A minibinder against a ProQ/FinO domain

Our starting design was an 87-residue helical minibinder, set against a ProQ/FinO domain-containing protein from Hyphomicrobiales.

The target sequence: MDKPWKISRGPIAATELDVDKANAINSMLIRPVGVLPAKPGDPVLPFAVGLFNELRPLLKPEAGVTTLRRATAAYVHCRRYYFASAQPDSMRHNIDGEPVEPLSVEDRLVAQKRFLSLKQSAKAETPEPVPAPPPVVSKNEQIRAALLRGRKSTVS

The starting binder: SSSEKVEYLEKYIKYYVELSGPYGEETLNLVLELIKAIANGDKEKIESILDYIESKNAFEYGPFYEIEDLIEKMSLEEKEELYNRLQ

The predicted pose of the binder on its target:
């Protein structure tokens, strides 16, 4: 079992990708929530346990719970979210972005392992055939969506 | 092919079980319950499993959501085969 990191890298800044995924969540809510980054450079704040149940009551009438689950999953599986979670001084935050408790050692180790797995995949130029990384599924769906958008030129 | 789809998802699930560290056994058991619930059309049980996963912390339920989506697209025969391979 790997040892948890002991040296903090400080607050972890959101990238444009992280903000795009946070915006996908906020766009379904009746108001933006403080735990999500609003712009690149804002801190990535790990969520309180059960935070999803605090988001559900904020859903716009036209938004679905399944879509919110997808958007939330896309955000919390980002490399920067795992990196923030893996910090030795990481905290969980409520919906307003206020710290509420530290992550457990066990949760930090899971985040660390997942971050390192994603970092290794990003470095590899040679495809790793097995096991397929989780982003492969999301990437395939994104590729299909892009292909379908390209096919819009064949209007029916 | 059907067999290739099942093998891919088996390996994907085993990968996430490995990445769950000390939660690996619980993760696998939840996936097995999820496959059965989906195969039986037990919507109440599916929601119960997802609610439990969501109550733990935000980064755990993402893999289950992606796995659920893939399992729902499988035929009943494929779901049964996947379940048996993971036991």
């Amino acid at each position: 079992m790997d040892k948890p990191w002991k040296i903090s890298r400080g607050p972890i800044a959101a990238t444009e990708l992280d903000v795009d995924k946070a915006n996908a969540i906020n766009s379904m809510l009746i108001r933006p929530v403080g735990v999500l980054p609003a712009k690149p450079g804002d801190p990535v704040l790990p969520f309180a346990v059960g935070l999803f149940n605090e988001l559900r009551p904020l859903l716009k009438p036209e938004a679905g719970v399944t879509t919110l689950r997808r958007a939330t999953a896309a955000y919390v599986h980002c490399r920067r979210y795992y990196f923030a979670s893996a910090q030795p001084d990481s905290m969980r935050h409520n919906i307003d972005g206020e710290p509420v408790e530290p992550l457990s050692v066990e949760d930090r180790l899971v985040a660390q392992k997942r971050f390192l797995s994603l970092k290794q995949s990003a470095k590899a130029e040679t495809p790793e055939p097995v096991p397929a990384p989780p982003p492969v599924v999301s990437k395939n769906e994104q590729i299909r969506a892009a292909l379908l958008r390209g096919r819009k030129s064949t209007v029916s | 092919s059907s067999s290739e789809k099942v093998e891919y998802l088996e390996k994907y699930i085993k990968y996430y079980v490995e990445l769950s560290g000390p939660y690996g056994e619980e993760t696998l058991n939840l996936v097995l319950e999820l496959i059965k619930a989906i195969a039986n059309g037990d919507k109440e049980k599916i929601e119960s499993i997802l609610d439990y996963i969501e109550s733990k912390n935000a980064f755990e339920y993402g893999p289950f959501y992606e796995i659920e989506d893939l399992i729902e697209k499988m035929s009943l025969e494929e779901k049964e085969e996947l379940y048996n391979r993971l036991q």

Every structure and outcome here came from a computer model, and none was measured.

The binder's helix 1 lay along target Lys113, Arg114 and Ser117. Helix 3 offered acidic side chains to target Arg56 and Arg69, and helix 4 reached target Arg70. In the loop between those two helices, binder Phe59 rested against target Tyr81, Tyr82, Asp107 and Val110. Each mutant was built on and compared with the best design so far, the reference.

Mutant 1. The model said p.Tyr8His left the interface essentially intact. The pose shifted, but neither ring at this helix 1 position touched the target steadily. The starting design remained the reference.

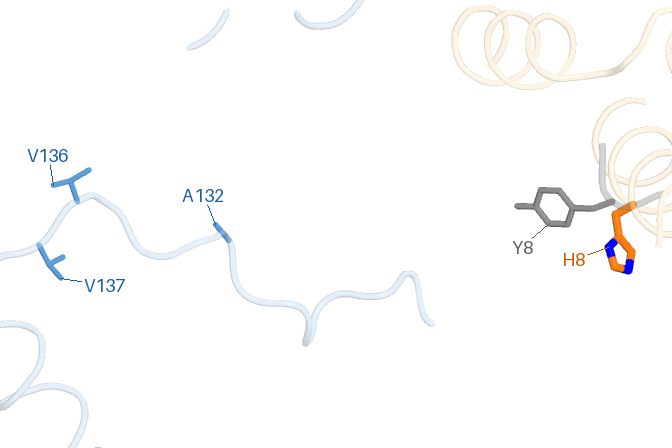
The p.Tyr8His swap with target Ala132, Val136 and Val137, showing the old side chain in gray, the new in orange and the target in blue. Here and below, any dashes link polar atoms that lie close in one sampled model; the description keeps to bonds found in a majority of the models.

Mutant 2. The combination p.Glu18Tyr, p.Leu19Ala, p.Glu47Gln and p.Phe59Lys was predicted to lower affinity sharply, and no reliable pose emerged. Binder Glu18 and Leu19 had met target Lys113, Glu47 had paired with target Arg69, and Phe59 had lain against target tyrosines. Lost packing or lost charge pairing could have been responsible.

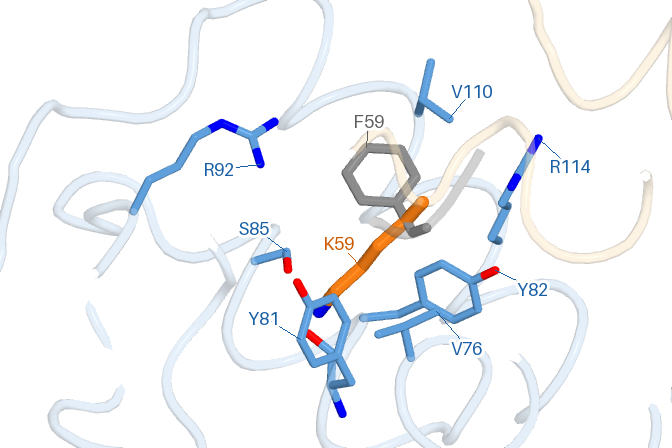
The p.Phe59Lys swap, overlaid on the reference pose, with target Tyr81, Tyr82 and Arg114.

Mutant 3. In this binder, p.Glu54Arg greatly reduced predicted binding. The helix 3 glutamate had packed against target Phe52 and formed a salt bridge with target Arg69. The mutant could not be placed confidently, probably because one long, positive side chain now faced another.

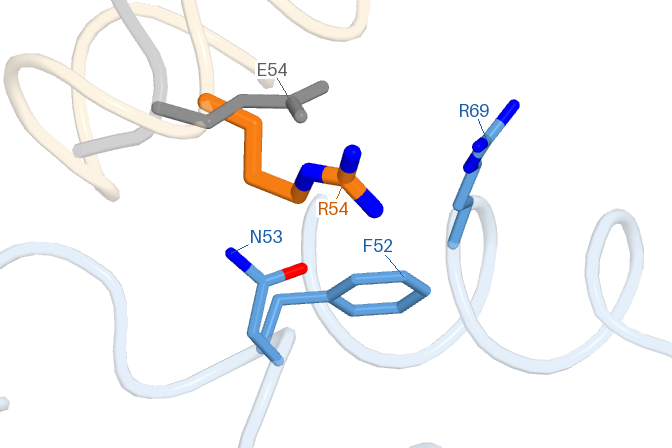
The p.Glu54Arg swap with target Phe52, Asn53 and Arg69.

Mutant 4. According to the model, p.Tyr8Trp, p.Gly62Ser, p.Tyr65Glu and p.Glu66Met severely weakened the interface, leaving the pose uncertain. Binder Tyr65 had leaned on target Ala73, loop residue Gly62 had grazed it, and the other two had no lasting contact. These modest contacts did not explain so large a loss.

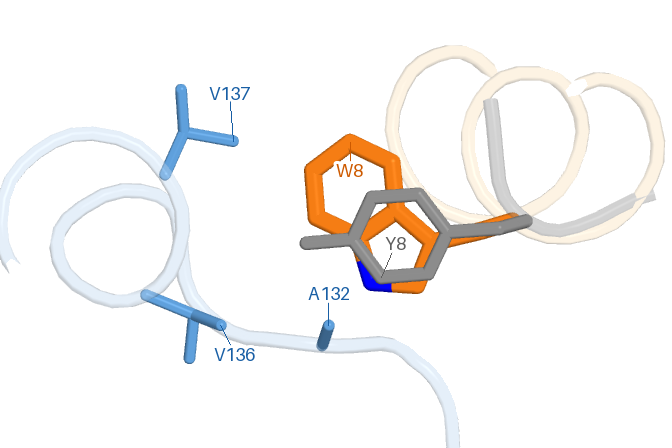
The p.Tyr8Trp swap, overlaid on the reference pose, with target Ala132, Val136 and Val137.

Mutant 5. The p.Asp69Ser variant was predicted to preserve affinity. Helix 4 gave up its salt bridge to target Arg70, which the serine only brushed, while binder Asn57 gained a hydrogen bond to target Asp107. The bridge seemed dispensable, or its loss was offset. The reference stayed.

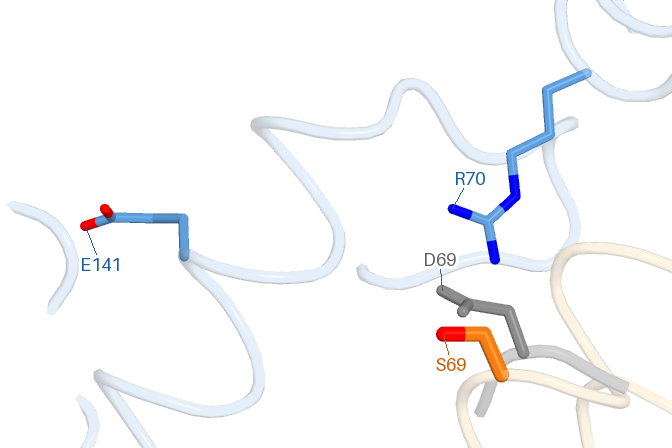
The p.Asp69Ser swap with target Arg70 and Glu141.

Mutant 6. Here, p.Glu18Gln, p.Leu19Gly, p.Tyr61Leu and p.Asp69Ser reduced predicted binding. Binder Gln18 kept the backbone hydrogen bond to target Lys113, and Leu61 settled against target Thr72 and Ala73. Glycine, however, lost the packing of binder Leu19 on target Lys113 and Ser117, and it tends to loosen helices. That made it a suspect, though it was never tested alone.

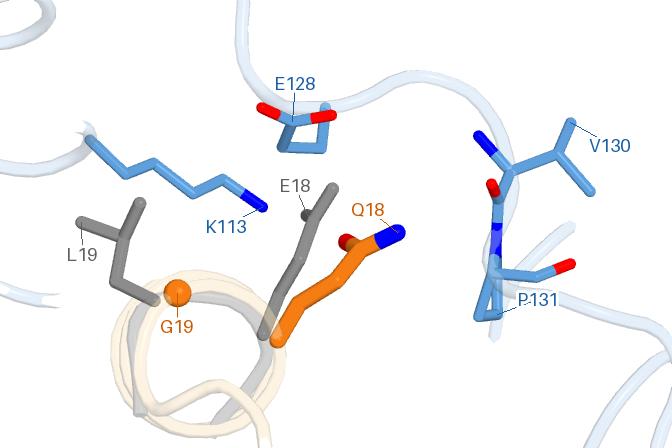
The p.Leu19Gly and p.Glu18Gln swaps, with the old binder overlaid on the new pose, beside target Lys113, Val130 and Pro131.

Mutant 7. The model said p.Leu19Trp, p.Pro22Asp, p.Phe59Tyr and p.Asp69His weakened the interface drastically, and it found no convincing pose. Binder Pro22 had rested on target Glu106, where aspartate might be repelled. Larger side chains at binder positions 19 and 59 might also have crowded the packing.

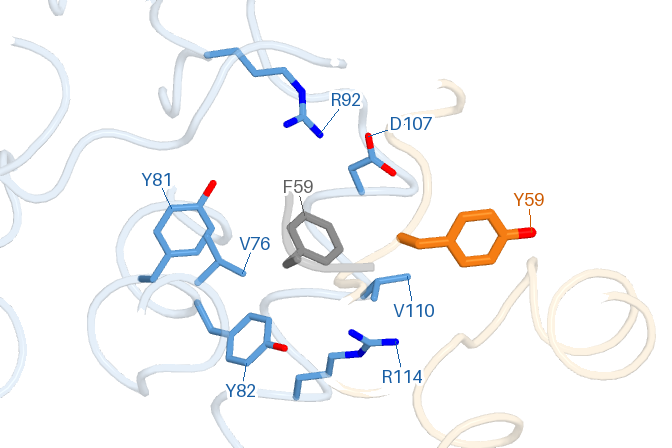
The p.Phe59Tyr swap, overlaid on the reference pose, with target Tyr81, Tyr82 and Asp107.

Mutant 8. The p.Asn57Glu variant came out as strongly affinity-lowering in the prediction. The loop asparagine had packed against target Arg92, whereas glutamate only skimmed target Val49. A new contact between binder Leu70 and target Leu147 did not compensate.

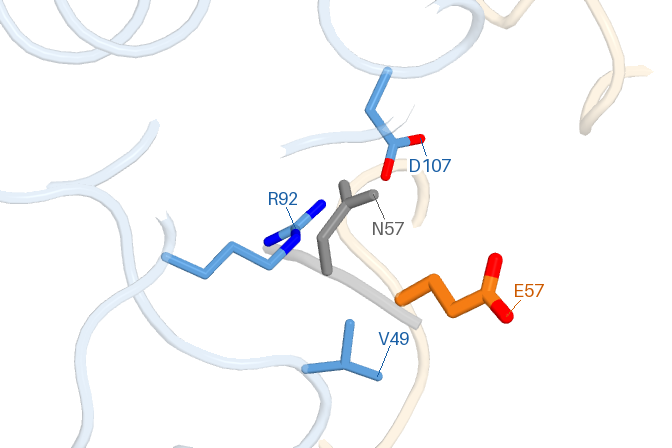
The p.Asn57Glu swap with target Val49, Arg92 and Asp107.

Mutant 9. At the same position, p.Asn57Asp reduced predicted binding, though less severely. Aspartate formed a salt bridge with target Arg92 but sat close to negatively charged target Asp107, and binder Leu50 came off target Arg69. With both acids faring worse than asparagine, this mixed-charge patch seemed to prefer a neutral residue here.

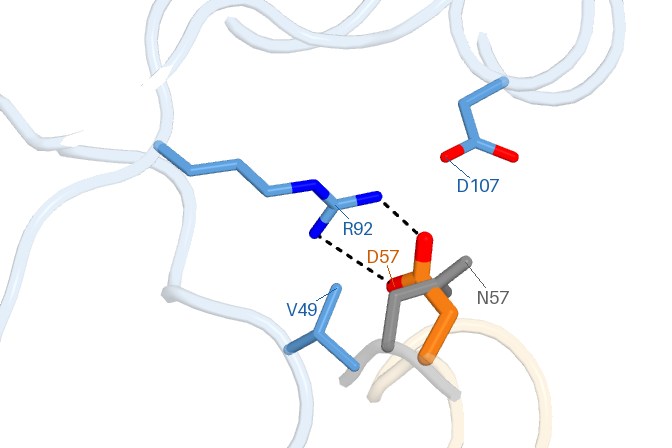
The p.Asn57Asp swap with target Val49, Arg92 and Asp107.

Mutant 10. In the model, p.Tyr15Val, p.Leu19Trp, p.Glu47Lys and p.Asp69Glu greatly weakened the interface, and no pose could be trusted. Valine could not make the side-chain hydrogen bond from binder Tyr15 to target Ser117, and lysine reversed a charge that had paired with target Arg69. Either could have mattered, as could the bulky tryptophan.

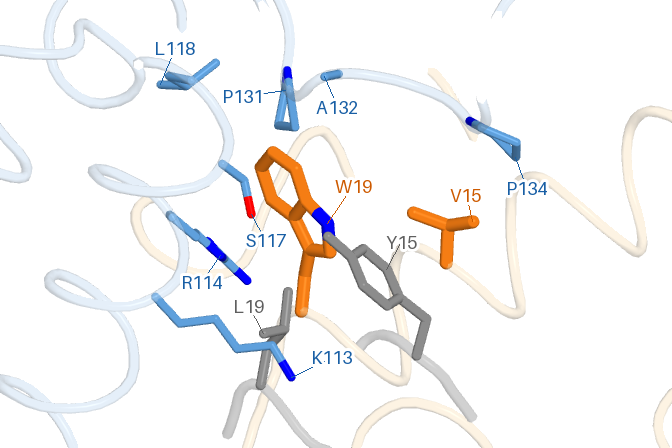
The p.Leu19Trp and p.Tyr15Val swaps with target Lys113, Arg114 and Ser117.

Mutant 11. The set p.Tyr12Met, p.Tyr15Val, p.Lys56Phe and p.Glu66Thr was computed to be strongly affinity-lowering, again without a dependable pose. Apart from a glancing touch between binder Lys56 and target Val49, only Tyr15 had engaged the target. Its replacement was therefore a plausible cause, but unproven.

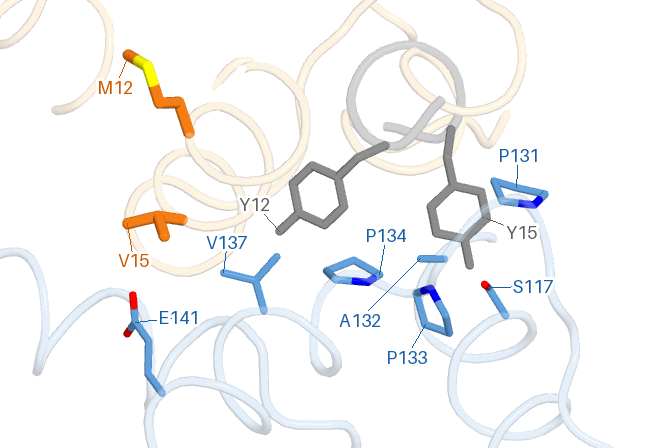
The p.Tyr15Val and p.Tyr12Met swaps, overlaid on the reference pose, with target Ser117, Pro133 and Pro134.

Mutant 12. In this binder, p.Leu50Phe, p.Glu54Ser, p.Phe59Leu and p.Leu70Glu boosted predicted binding, and the pose shifted. Binder Phe50 packed against target Arg69, while Ser54 traded the salt bridge to that arginine for a hydrogen bond. Binder Leu59 moved onto target Thr72 and Ala73, with a backbone hydrogen bond to target His77. Binder Glu70 made no steady contact. Elsewhere, binder Tyr61, Tyr65 and Glu68 gained polar links to target Arg114, Arg69 and Arg70, respectively. The new seating may have outweighed the contacts lost, but no single swap could be credited. All four went into the new reference.

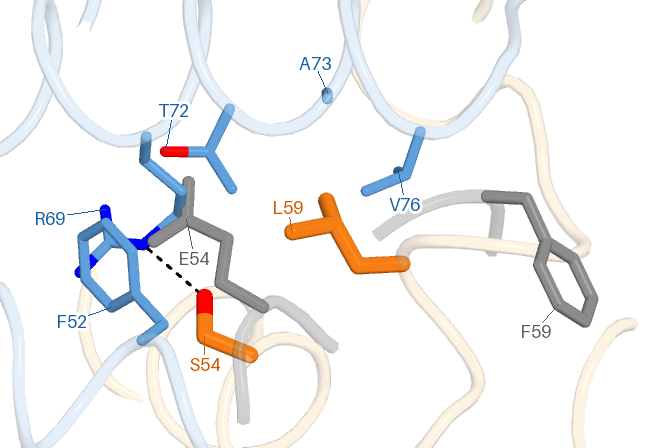
The p.Phe59Leu and p.Glu54Ser swaps, with the old binder overlaid on the new pose, beside target Phe52, Arg69, Thr72 and Ala73.

Mutant 13. The model said p.Tyr12His, p.Gly21Pro, p.Phe50Tyr and p.Pro63Ala weakened the interface substantially. Binder position 12 lost the packing it had acquired on target Pro134, although Pro21 reached target Val110 and Tyr50 stayed on target Arg69. The pose moved, breaking the salt bridges from binder Asp51 and Glu60 to target Arg69 and Arg92, and the bond from binder Leu59 to target His77. Those losses probably outweighed the new contacts.

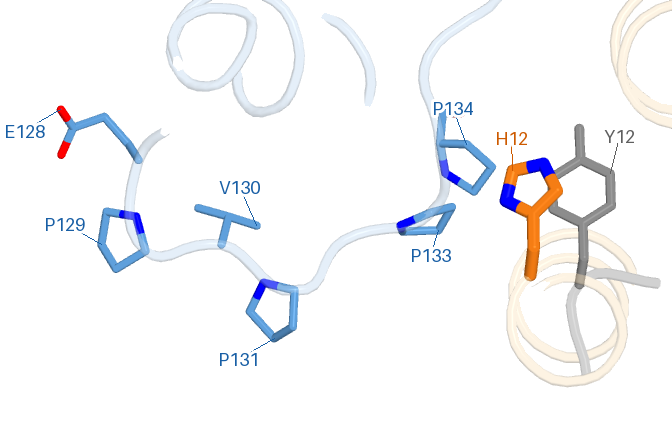
The p.Tyr12His swap with target Pro131, Pro133 and Pro134.

Mutant 14. The variant carrying p.Leu19Glu, p.Tyr61Lys, p.Gly62Met and p.Glu70Lys was predicted to lose much of its affinity, and its placement was unresolved. In the reference, binder Leu19 had packed on target Ser117, while loop residues Tyr61 and Gly62 made backbone hydrogen bonds to target Arg114 and His77. Any of these might have been disturbed.

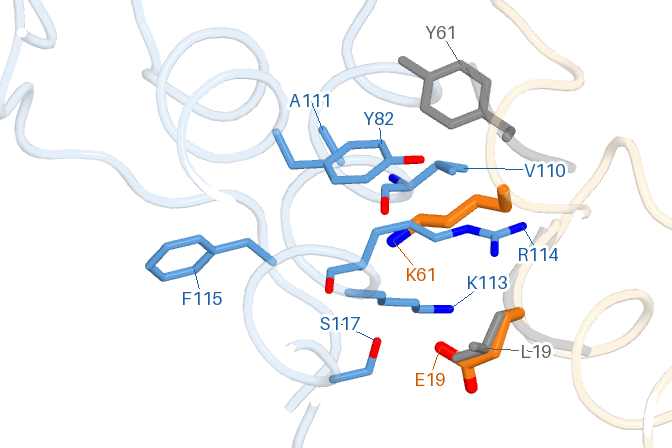
The p.Tyr61Lys and p.Leu19Glu swaps, overlaid on the reference pose, with target Val110, Arg114 and Ser117.

Mutant 15. On their own, p.Tyr61Lys and p.Gly62Met boosted predicted binding. Binder Lys61 kept the backbone bond to target Arg114 and added a salt bridge to target Asp107, a likely contributor. Binder Met62 only grazed target His77 and Arg114, while binder Leu19 and Tyr23 gained packing. Both swaps joined the reference. The previous loss thus pointed to p.Leu19Glu, p.Glu70Lys or both.

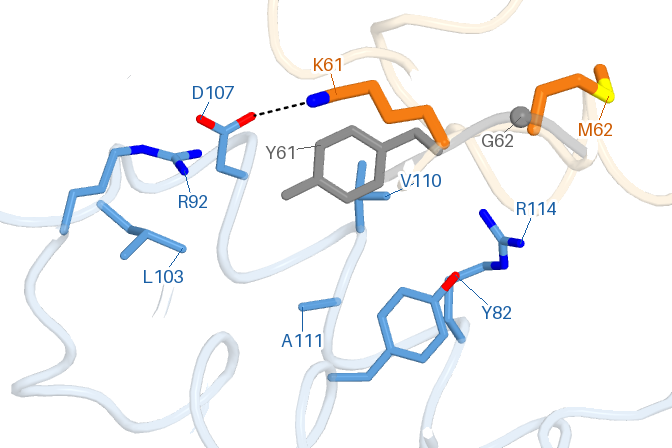
The p.Tyr61Lys and p.Gly62Met swaps with target Arg92, Asp107 and Arg114.

Mutant 16. The model said p.Ala58Leu strengthened the interface. Neither residue at this loop position held a target contact, so the effect was presumably indirect, perhaps through loop shape. The pose shifted, bringing binder Ser54 against target Arg69 and taking binder Tyr23 off target Glu106. The swap was kept.

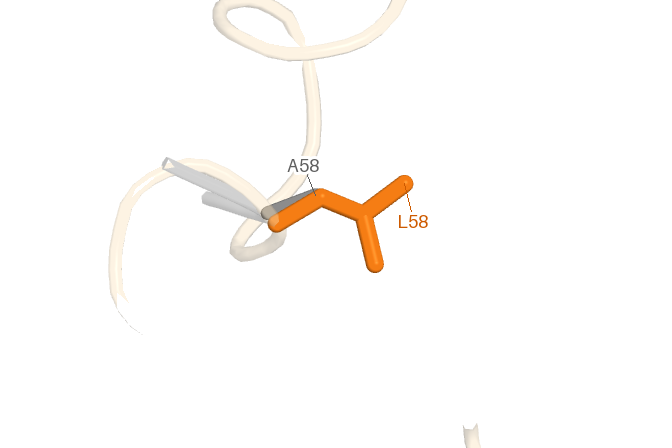
The p.Ala58Leu swap, with no target residue near enough to be drawn.

That mutant was the best overall, with a confidently modelled interface and far better predicted binding than the start. It carried p.Leu50Phe, p.Glu54Ser, p.Ala58Leu, p.Phe59Leu, p.Tyr61Lys, p.Gly62Met and p.Leu70Glu.

The final binder: SSSEKVEYLEKYIKYYVELSGPYGEETLNLVLELIKAIANGDKEKIESIFDYISSKNLLEKMPFYEIEDEIEKMSLEEKEELYNRLQ

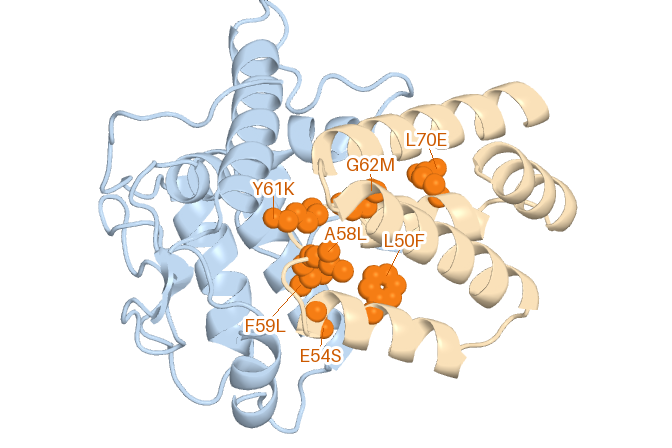
The final complex, with the target in pale blue, the binder in pale orange and the changed side chains as orange spheres.

So what did this target want? The predictions favored surrounding target Arg69 with an aromatic ring at binder position 50, an acid at 51, a small polar residue at 54 and tyrosine at 65. Acids at binder 60 and 68 met target Arg92 and Arg70, and lysine at 61 met target Asp107. The favored loop also carried leucine at 58 and 59. In helix 1, the predictions favored keeping Tyr15 against target Ala132 and Pro133, and Leu19 against target Lys113 and Arg114. Every mutant that replaced either fared worse, though always with other swaps present. The clearest things to avoid were arginine at binder position 54 and an acid at 57, even one that formed a salt bridge.